We start with a three-helix minibinder of 94 residues and its target, an HTH iclR-type domain-containing protein, or perhaps one domain of it. Domains of this helix-turn-helix family typically bind DNA. Here is the target sequence: MQKRIKIKLLRIFDILKSNGPMHVRGIARFTSIHPATVSSIVSRLGHFFETENVELMPEIKVKVIRLKDPNVNIEDVERYIEVKKQIRNV
And here is the binder we begin from: NFSEKELFGEIFKELDEAMNEYKLSLKQKEKVVDYILEGGGYNRLRKVAEAAKKAKTPEEAKKAIYSNPNYKELKKFMESDEFKELLEKVKKEN

Predicted structure:
């Protein structure tokens, strides 16, 4: 995993561990990561996140992101990526 | 028992009424909501809903919501000049 992506992922994990579930723009603001990049990371590593559209009032929904495992760390992600490579090569 | 949707409906009722008074479009309302939920705002208001799920009657649910410090903070924000400025700014945007 590229070092720049690893640093961004660490920031996302830290803020979700600290604040619990957050909408994408909230994550972006606290981490200083562009919202599109946050969405891309969460989508590409969807195994580690839960995403839900939450209706707050009529016709107003927000996309909320949380960690599936609040104790996740970068080593878990690197192991997951390595296992995916092994399955694909088999 | 009360659903999260029912509880959020009560939590955000006054916000929706204020935005309707300003005649905000749906997209404009979404911008106001995003501002309020930024940072830890969503999680703080979600905790209001979670605490109110324990209520056994609608009266208990409303009391749990209105007494919650996180709800009171939202209400205080809606009474502030910052909120009025947010509505004016969003109203000017298309």
């Amino acid at each position: 995993m590229q070092k720049r992506i690893k640093i961004k992922l660490l920031r996302i994990f830290d803020i979700l561990k600290s604040n619990g579930p957050m909408h994408v723009r909230g994550i972006a603001r606290f981490t200083s990561i562009h919202p599109a990049t946050v969405s891309s990371i969460v989508s590409r590593l969807g195994h580690f996140f839960e995403t839900e559209n939450v209706e707050l009032m009529p016709e107003i929904k927000v996309k909320v992101i949380r960690l599936k495992d609040p104790n996740v760390n970068i080593e878990d992600v690197e192991r997951y990526i390595e296992v995916k490579k092994q399955i694909r090569n088999v | 028992n009360f659903s999260e949707k029912e509880l959020f409906g009560e939590i955000f009722k006054e916000l929706d009424e204020a935005m309707n008074e300003y005649k905000l479009s749906l997209k404009q309302k979404e911008k106001v909501v995003d501002y309020i939920l930024e940072g830890g705002g969503y999680n703080r208001l979600r905790k209001v809903a979670e605490a109110a799920k324990k209520a056994k009657t609608p009266e208990e649910a409303k009391k749990a919501i209105y007494s919650n410090p996180n709800y009171k903070e939202l209400k205080k924000f809606m009474e502030s000049d910052e909120f009025k400025e947010l509505l004016e700014k969003v109203k000017k945007e298309n």

Let me show you how it sits. Helix 1 of the binder lies along a target strand and the loop after it. Its Lys5 pairs with the target's Glu55, Phe8 rests on Val54 and Leu56, Phe12 covers Leu56 and Met57, and Asp16 and Met19 also touch Met57. Glu4 sits near the target's Glu52, acid beside acid.

Helix 2 brings Leu26, Lys29 and Val33 to the target's Ile60. Further along, Asp34 forms a salt bridge with Arg25, and Leu37 reaches His23 and Val62. In the loop that follows, Glu38 pairs with Arg29. Helix 3 adds Tyr42, against Pro21 and Val64, and Asn43, which hydrogen-bonds to the backbone of Asn19.

A word of caution: every structure and every outcome here is computed, by comparing predicted complexes, and none is measured. Whether any of these designs really binds is unknown.

The first mutant carries one substitution, E38D, in the loop after helix 2. As long as E38D is included, the binder is predicted to outbind the parent sequence. Glu38 pairs with the target's Arg29. Asp38 keeps that salt bridge and also packs against Phe30, while the backbone of the binder's Gly40 gains a hydrogen bond to Asn19. Perhaps the shorter acid simply fits this spot more closely. E38D is carried forward, and this mutant becomes the parent sequence.

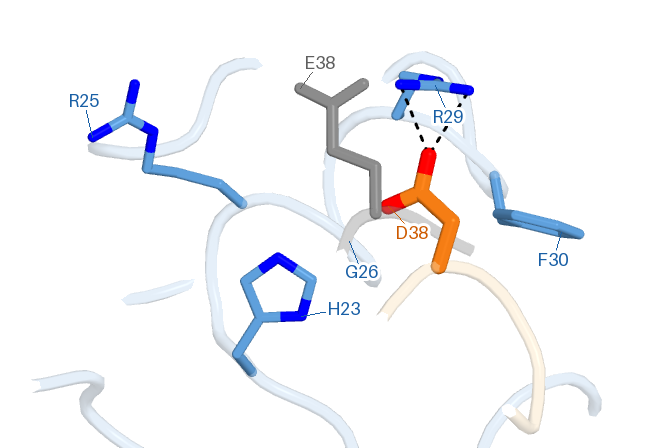
Close-up of E38D, with the old side chain in gray, the new one in orange, and the target's His23, Arg25, Gly26, Arg29 and Phe30 in blue. Only one of the repeated predictions is pictured each time, with dashes for its possible hydrogen bonds; the description keeps to bonds found in a majority of the models.

Next comes L26A + G39K + Y42F, one substitution each in helix 2, the following loop and helix 3. The L26A + G39K + Y42F variant is predicted to lose affinity for the target, and by a large margin. In the parent sequence, Leu26 packs on Glu59 and Ile60, Gly39 lies loosely near Asn19, Met22 and Phe30, and Tyr42 covers Pro21 and Val64. The mutant has no pose we can trust, so there are no new contacts to read. Alanine offers less greasy surface than leucine, which may contribute, but the three changes can't be separated. The parent sequence stays.

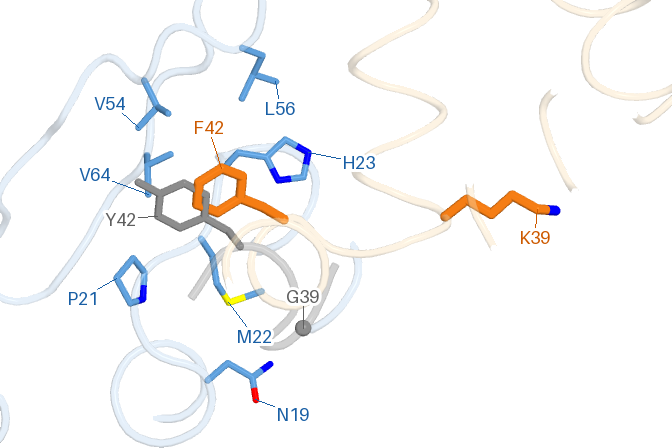
Close-up of Y42F and G39K, with the target's Asn19, Pro21, Met22, His23, Val54, Leu56 and Val64.

Now D34K + D38Q + R46S. Think of D34K + D38Q + R46S as a large downgrade to predicted binding. Asp34 pairs with the target's Arg25 and hydrogen-bonds to His23, Asp38 pairs with Arg29, and Arg46 sits near Arg66, a like charge. Again the model settles on no reliable placement. A likely factor is charge: two acids facing two arginines are gone, and one has become a lysine. We keep the parent sequence.

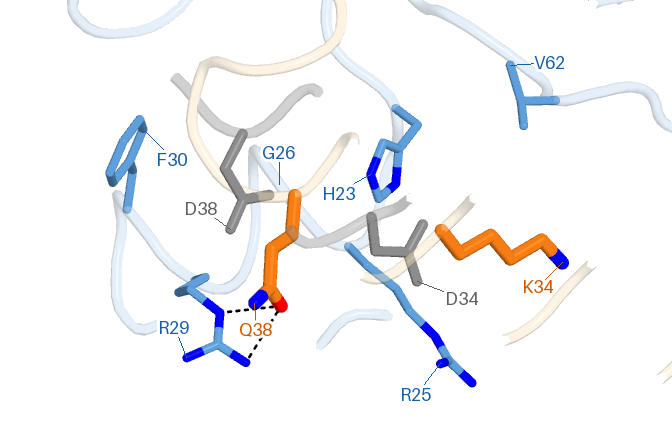
Close-up of D38Q and D34K, with the target's His23, Arg25, Gly26, Arg29, Phe30 and Val62.

Back to helix 1, for F8Y + G9H + D16R. A note for the margin: with F8Y + G9H + D16R in place, the modelled binder plausibly binds the target better. Tyr8 holds the same ground as Phe8, on Val54 and Leu56. Gly9 only grazes Leu56, whereas His9 hydrogen-bonds to Glu55 and packs on Met57 and Pro58. Asp16 touches Met57 alone, whereas Arg16 covers Met57, Pro58 and Glu59 and forms a salt bridge with Glu59. Lys29 now pairs with Glu59 too. There are costs: Lys5 loses its salt bridge with Glu55, and Leu26 and Lys29 leave Ile60. Putting a base beside the target's acids plausibly helps, though the three substitutions share the credit. All three are carried forward in the new parent sequence.

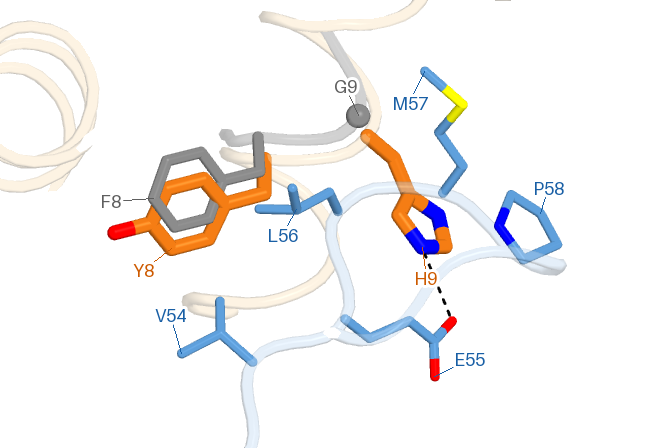
Close-up of F8Y and G9H, with the target's Val54, Glu55, Leu56, Met57 and Pro58.

The next mutant is R16I + E30V. It seems that R16I + E30V, when placed in the parent sequence, is strongly unfavorable to predicted binding. Ile16 still touches Met57 but gives up Pro58, Glu59 and the salt bridge. Val30 packs on Ile60, which Glu30 only brushes, and Leu26 also returns to Ile60. Meanwhile Lys29 loses its own salt bridge with Glu59. So greasy contact grows while charge pairing disappears, and an uncharged isoleucine can't answer Glu59. That is a plausible reason, though E30V is in the mix. The parent sequence stands.

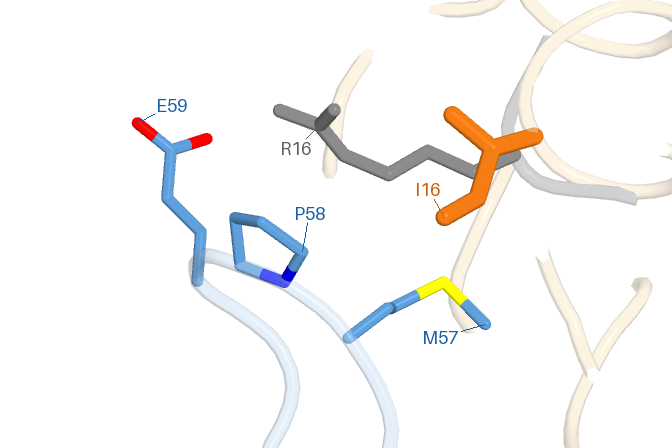
Close-up of R16I, with the target's Met57, Pro58 and Glu59.

Here we have Y8F + H9N + D38E. All told, the Y8F + H9N + D38E variant is predicted to bind the target more weakly. Phe8 keeps the contacts of Tyr8. Asn9 loses the hydrogen bond to Glu55 and merely skims Leu56, Met57 and Pro58. Glu38 still pairs with Arg29 but no longer packs on Phe30. Arg16, though unchanged, lets go of Pro58 and Glu59. The smaller asparagine may leave this edge less well filled, but no single substitution can be blamed. The parent sequence is unchanged.

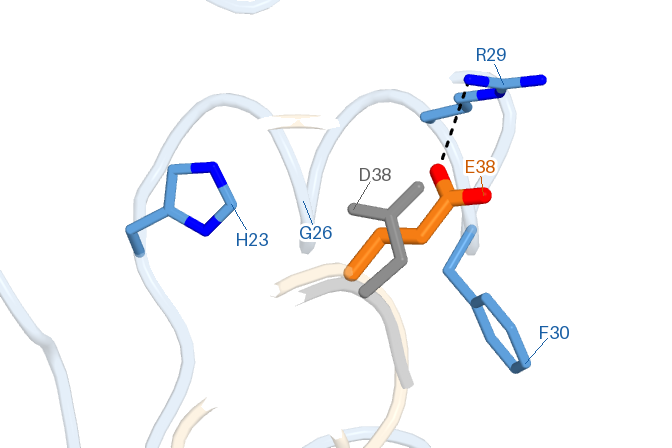
Close-up of D38E, with the target's His23, Gly26, Arg29 and Phe30.

One substitution per helix now: K5R + L26F + N43S. As long as K5R + L26F + N43S is included, the binder is predicted to underperform the parent sequence by a wide margin. Arg5 looks fine, packing on Glu55 and forming a salt bridge with it. Phe26 trades Glu59 for Ile60. Ser43 gives up Pro21 and stays only loosely near Asn19, perhaps because serine is smaller than asparagine. Leu37 loses Val62, and Gly40 loses its backbone hydrogen bond to Asn19. These losses look modest beside so large a predicted drop, so the contacts don't fully explain it. We return to the parent sequence.

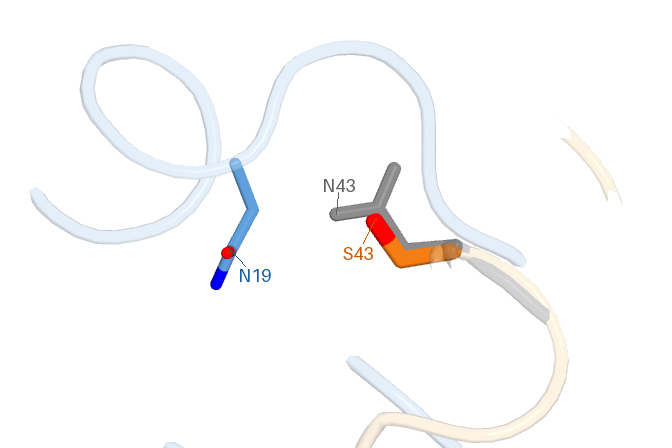
Close-up of N43S, with the old binder laid onto the new pose and the target's Asn19 shown.

Helix 1 again, with E4L + F12H + R16Q. The E4L + F12H + R16Q variant is predicted to lose affinity for the target. Leu4 removes the like charge near Glu52 but finds no lasting contact of its own. His12 leaves Leu56 and Met57 for Pro58. Gln16 has no steady partner, so the salt bridge with Glu59 is gone, and His9 loses its hydrogen bond to Glu55. Ile11 and Leu15 do pick up Leu56. Histidine is more polar than phenylalanine, which may suit this greasy patch less well, but the three changes remain entangled. The parent sequence holds.

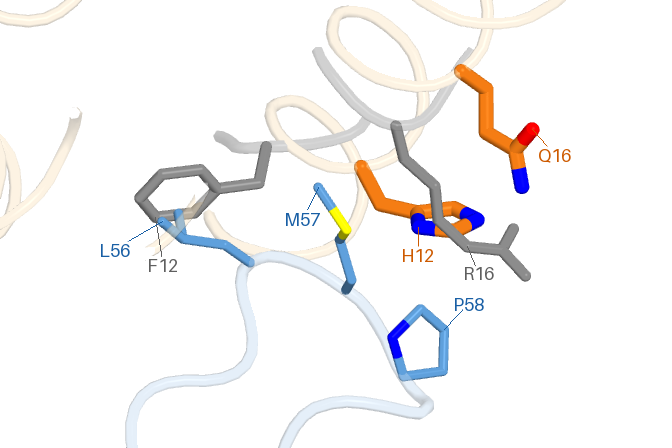
Close-up of F12H and R16Q, with the old binder laid onto the new pose and the target's Leu56, Met57 and Pro58 shown.

Next up is K5R + Y42F, in helices 1 and 3. Think of K5R + Y42F as an upgrade to predicted binding. Lys5 packs on Glu55, and Arg5 does the same while adding a salt bridge. Phe42 keeps Pro21 and Val64 and also reaches Val54, a greasy setting where losing a hydroxyl probably costs little. The backbone of Asp34 gains a hydrogen bond to Arg29. Against that, Leu37 loses Leu56 and Val62, and Gly40 loses its bond to Asn19. Both substitutions have already appeared in mutants that fared far worse, a reminder that a poor group doesn't condemn each member. Both are carried forward, and we have a new parent sequence.

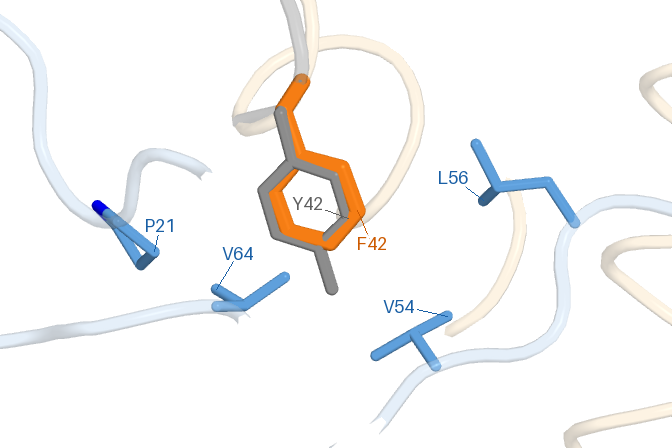
Close-up of Y42F, with the target's Pro21, Val54, Leu56 and Val64.

On to L15Q + D34P + D38Q. Another margin note: with L15Q + D34P + D38Q in place, the modelled binder plausibly binds the target much worse. Gln15 just skims Met57, where Leu15 packs. Pro34 touches His23 but loses the salt bridge with Arg25 and the hydrogen bonds to His23 and Arg29. Gln38 keeps a hydrogen bond to Arg29, without the salt bridge or the contact with Phe30. Arg16 also loses Glu59. Neither proline nor glutamine has a charge to offer the two arginines, a plausible part of the trouble. The parent sequence remains.

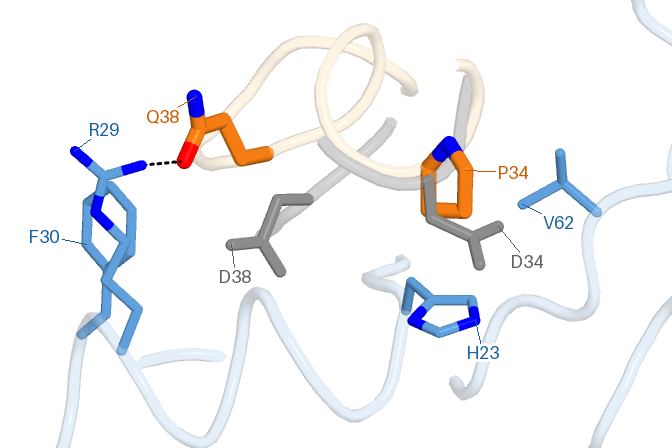
Close-up of D34P and D38Q, with the old binder laid onto the new pose and the target's His23, Arg29, Phe30 and Val62 shown.

Then K29I + D38P + F42M. It seems that K29I + D38P + F42M, when placed in the parent sequence, is strongly unfavorable to predicted binding. Lys29 pairs with Glu59, Asp38 pairs with Arg29 and packs on Phe30, and Phe42 covers Pro21, Val54 and Val64. The prediction gives no dependable pose for the mutant, so what replaces those contacts is unclear. The loss of two charged partners may well matter, but nothing here separates the three. We stay with the parent sequence.

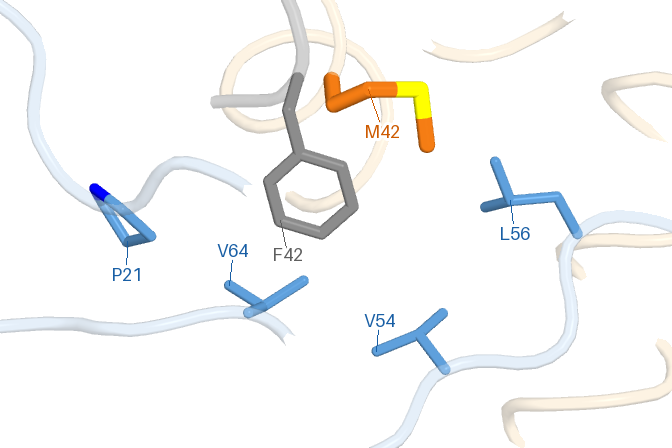
Close-up of F42M, with the variant laid onto the earlier design's pose and the target's Pro21, Val54, Leu56 and Val64 shown.

Three tyrosines at once: R16Y + E30Y + G39Y. All told, the R16Y + E30Y + G39Y variant is predicted to bind the target far more weakly. Tyr16 still packs on Met57 and Pro58, and hydrogen-bonds to Glu59 where Arg16 forms a salt bridge. Tyr30 packs on Ile60 and hydrogen-bonds to the backbone of Glu59 and Lys61. Tyr39 only brushes Arg29 and Phe30. Asp34 loses its hydrogen bonds to His23 and Arg29. Losing the charge at 16 may hurt, yet so many contacts survive that they don't account for the size of the drop. The parent sequence carries on.

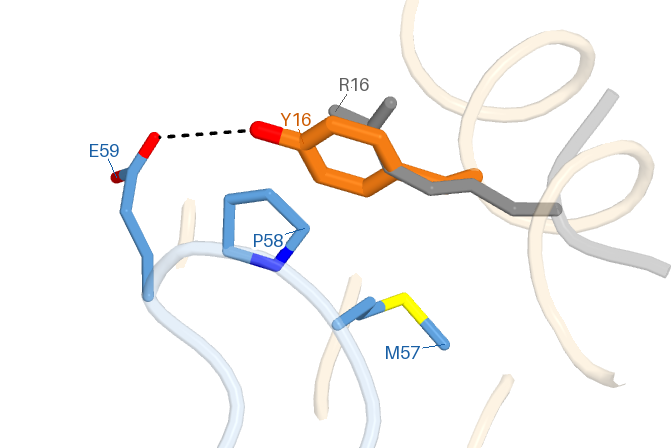
Close-up of R16Y, with the target's Met57, Pro58 and Glu59.

Now L26K + R46E. As long as L26K + R46E is included, the binder is predicted to underperform the parent sequence by a wide margin. On charge alone this is a puzzle: Leu26 packs on the acidic Glu59, and Arg46 sits near the like-charged Arg66, so both swaps put opposite charges in the neighborhood. Yet the mutant has no trustworthy pose, and the contacts offer no explanation. The parent sequence is kept.

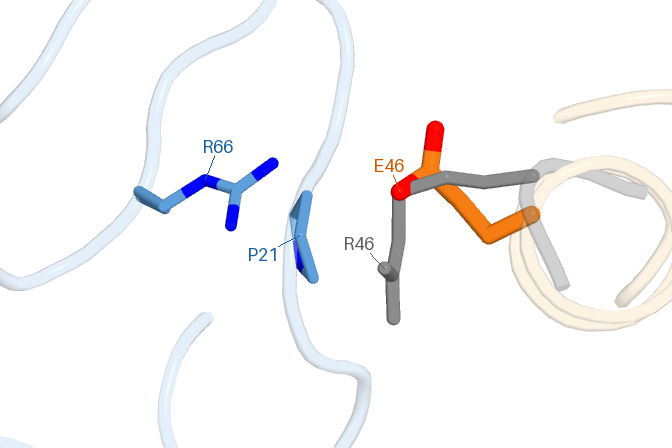
Close-up of R46E, with the variant laid onto the earlier design's pose and the target's Pro21 and Arg66 shown.

A single substitution in helix 2 follows, V33E. The V33E variant is predicted to lose affinity for the target, and heavily. Val33 makes only light contact with Leu56, Met57 and Ile60, and the mutant's placement is too uncertain to read. All three neighbors are greasy, so a charged side chain is probably unwelcome among them. Since nothing else changes, this predicted loss belongs to V33E alone. The parent sequence stays in place.

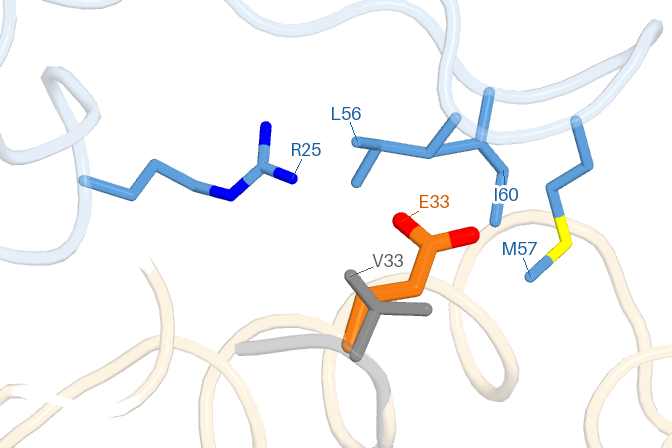
Close-up of V33E, with the variant laid onto the earlier design's pose and the target's Arg25, Leu56, Met57 and Ile60 shown.

Consider E30M + N43A. Think of E30M + N43A as a neutral edit for predicted binding. Met30 packs on Arg25 and Ile60, which Glu30 only brushes. Ala43 gives up the packing on Pro21 and lingers near Asn19, Gly20 and Pro21. The backbone of Asp34 loses its hydrogen bond to Arg29. None of these shifts seems to carry much weight. With no clear gain, the parent sequence is retained.

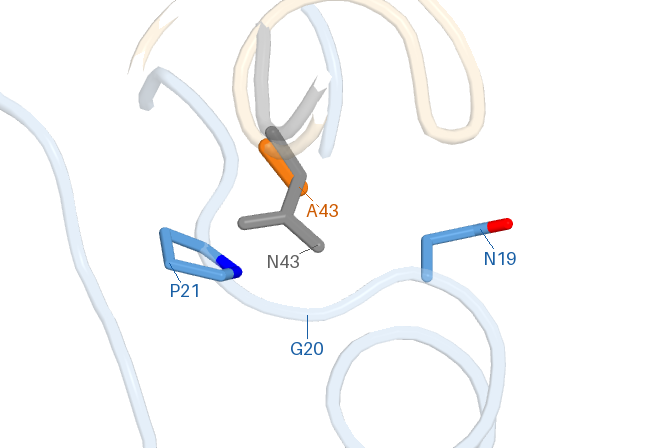
Close-up of N43A, with the target's Asn19, Gly20 and Pro21.

Next, E4Y + H9N + L37G. One more margin note: with E4Y + H9N + L37G in place, the modelled binder plausibly binds the target worse. Tyr4 barely meets Glu52. Asn9 finds no steady partner, so the hydrogen bond to Glu55 is lost. Gly37 has no side chain to pack on His23, a likely cost, although its backbone hydrogen-bonds to Asn19. Tyr8 swings from Leu56 to Glu52, and Phe12 loses Met57. The blame can't be divided among the three. The parent sequence survives.

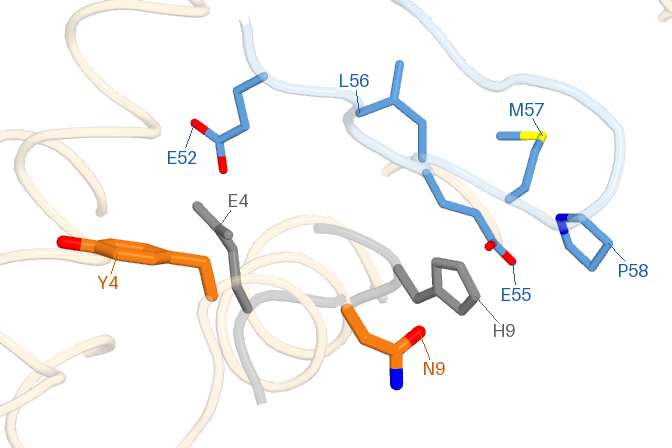
Close-up of H9N and E4Y, with the target's Glu52, Glu55, Leu56, Met57 and Pro58.

And E30M by itself. It seems that E30M, when placed in the parent sequence, is inconsequential for predicted binding. Met30 packs on Ile60, and the backbone of Asp34 again loses its hydrogen bond to Arg29. Glu30 makes only light contact to begin with, so there is probably little to lose. The parent sequence is not replaced.

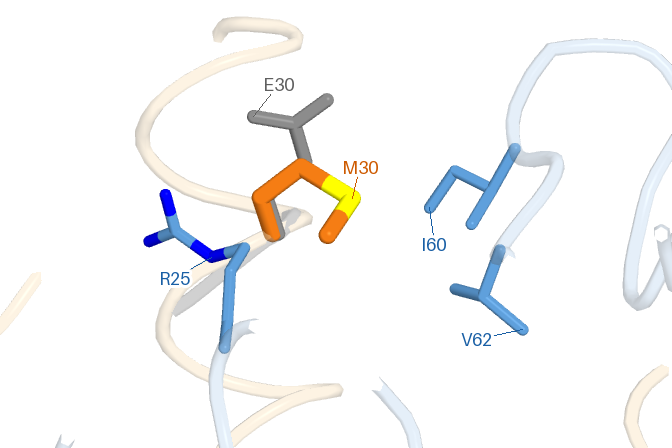
Close-up of E30M, with the target's Arg25, Ile60 and Val62.

That was the last mutant, so the best design overall is the parent sequence set by K5R + Y42F. It differs from the start by K5R, F8Y, G9H, D16R, E38D and Y42F, and is predicted to bind far better than the start. Here it is in full: NFSERELYHEIFKELREAMNEYKLSLKQKEKVVDYILDGGGFNRLRKVAEAAKKAKTPEEAKKAIYSNPNYKELKKFMESDEFKELLEKVKKEN

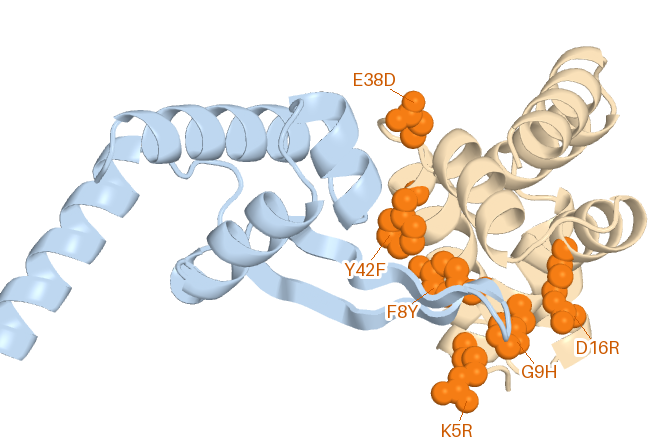
The whole final complex, with the target in pale blue, the binder in pale orange, and the side chains that differ from the start as orange spheres.

So what does this target want from a binder? The predictions favor matching its charges. Near Arg25 and Arg29, they favor acids at 34 and 38. Aspartate beats glutamate at 38 when tested alone, while the evidence at 34 comes only from groups. Near Glu55 and Glu59, they favor a base at 5, arginine at 16 and lysine at 29. Isoleucine, glutamine and tyrosine at 16 all sit in losing groups. Histidine at 9 also looks useful, since asparagine there appears in two weaker mutants.

Around Val54, Leu56 and Met57, the predictions favor an aromatic at 8, with tyrosine and phenylalanine not separated, and phenylalanine at 12. Phenylalanine at 42 suits Pro21, Val54 and Val64. Leucine looks sensible at 15, 26 and 37, though every test there was grouped.

The clearest thing to avoid is a charge at 33, where glutamate alone is predicted to be very costly. Position 30 has room: methionine changes little. Alanine at 43 also seems tolerated, at least beside methionine at 30. Finally, the like charges at 4 and 46 look like easy targets, but no group that changed them did better.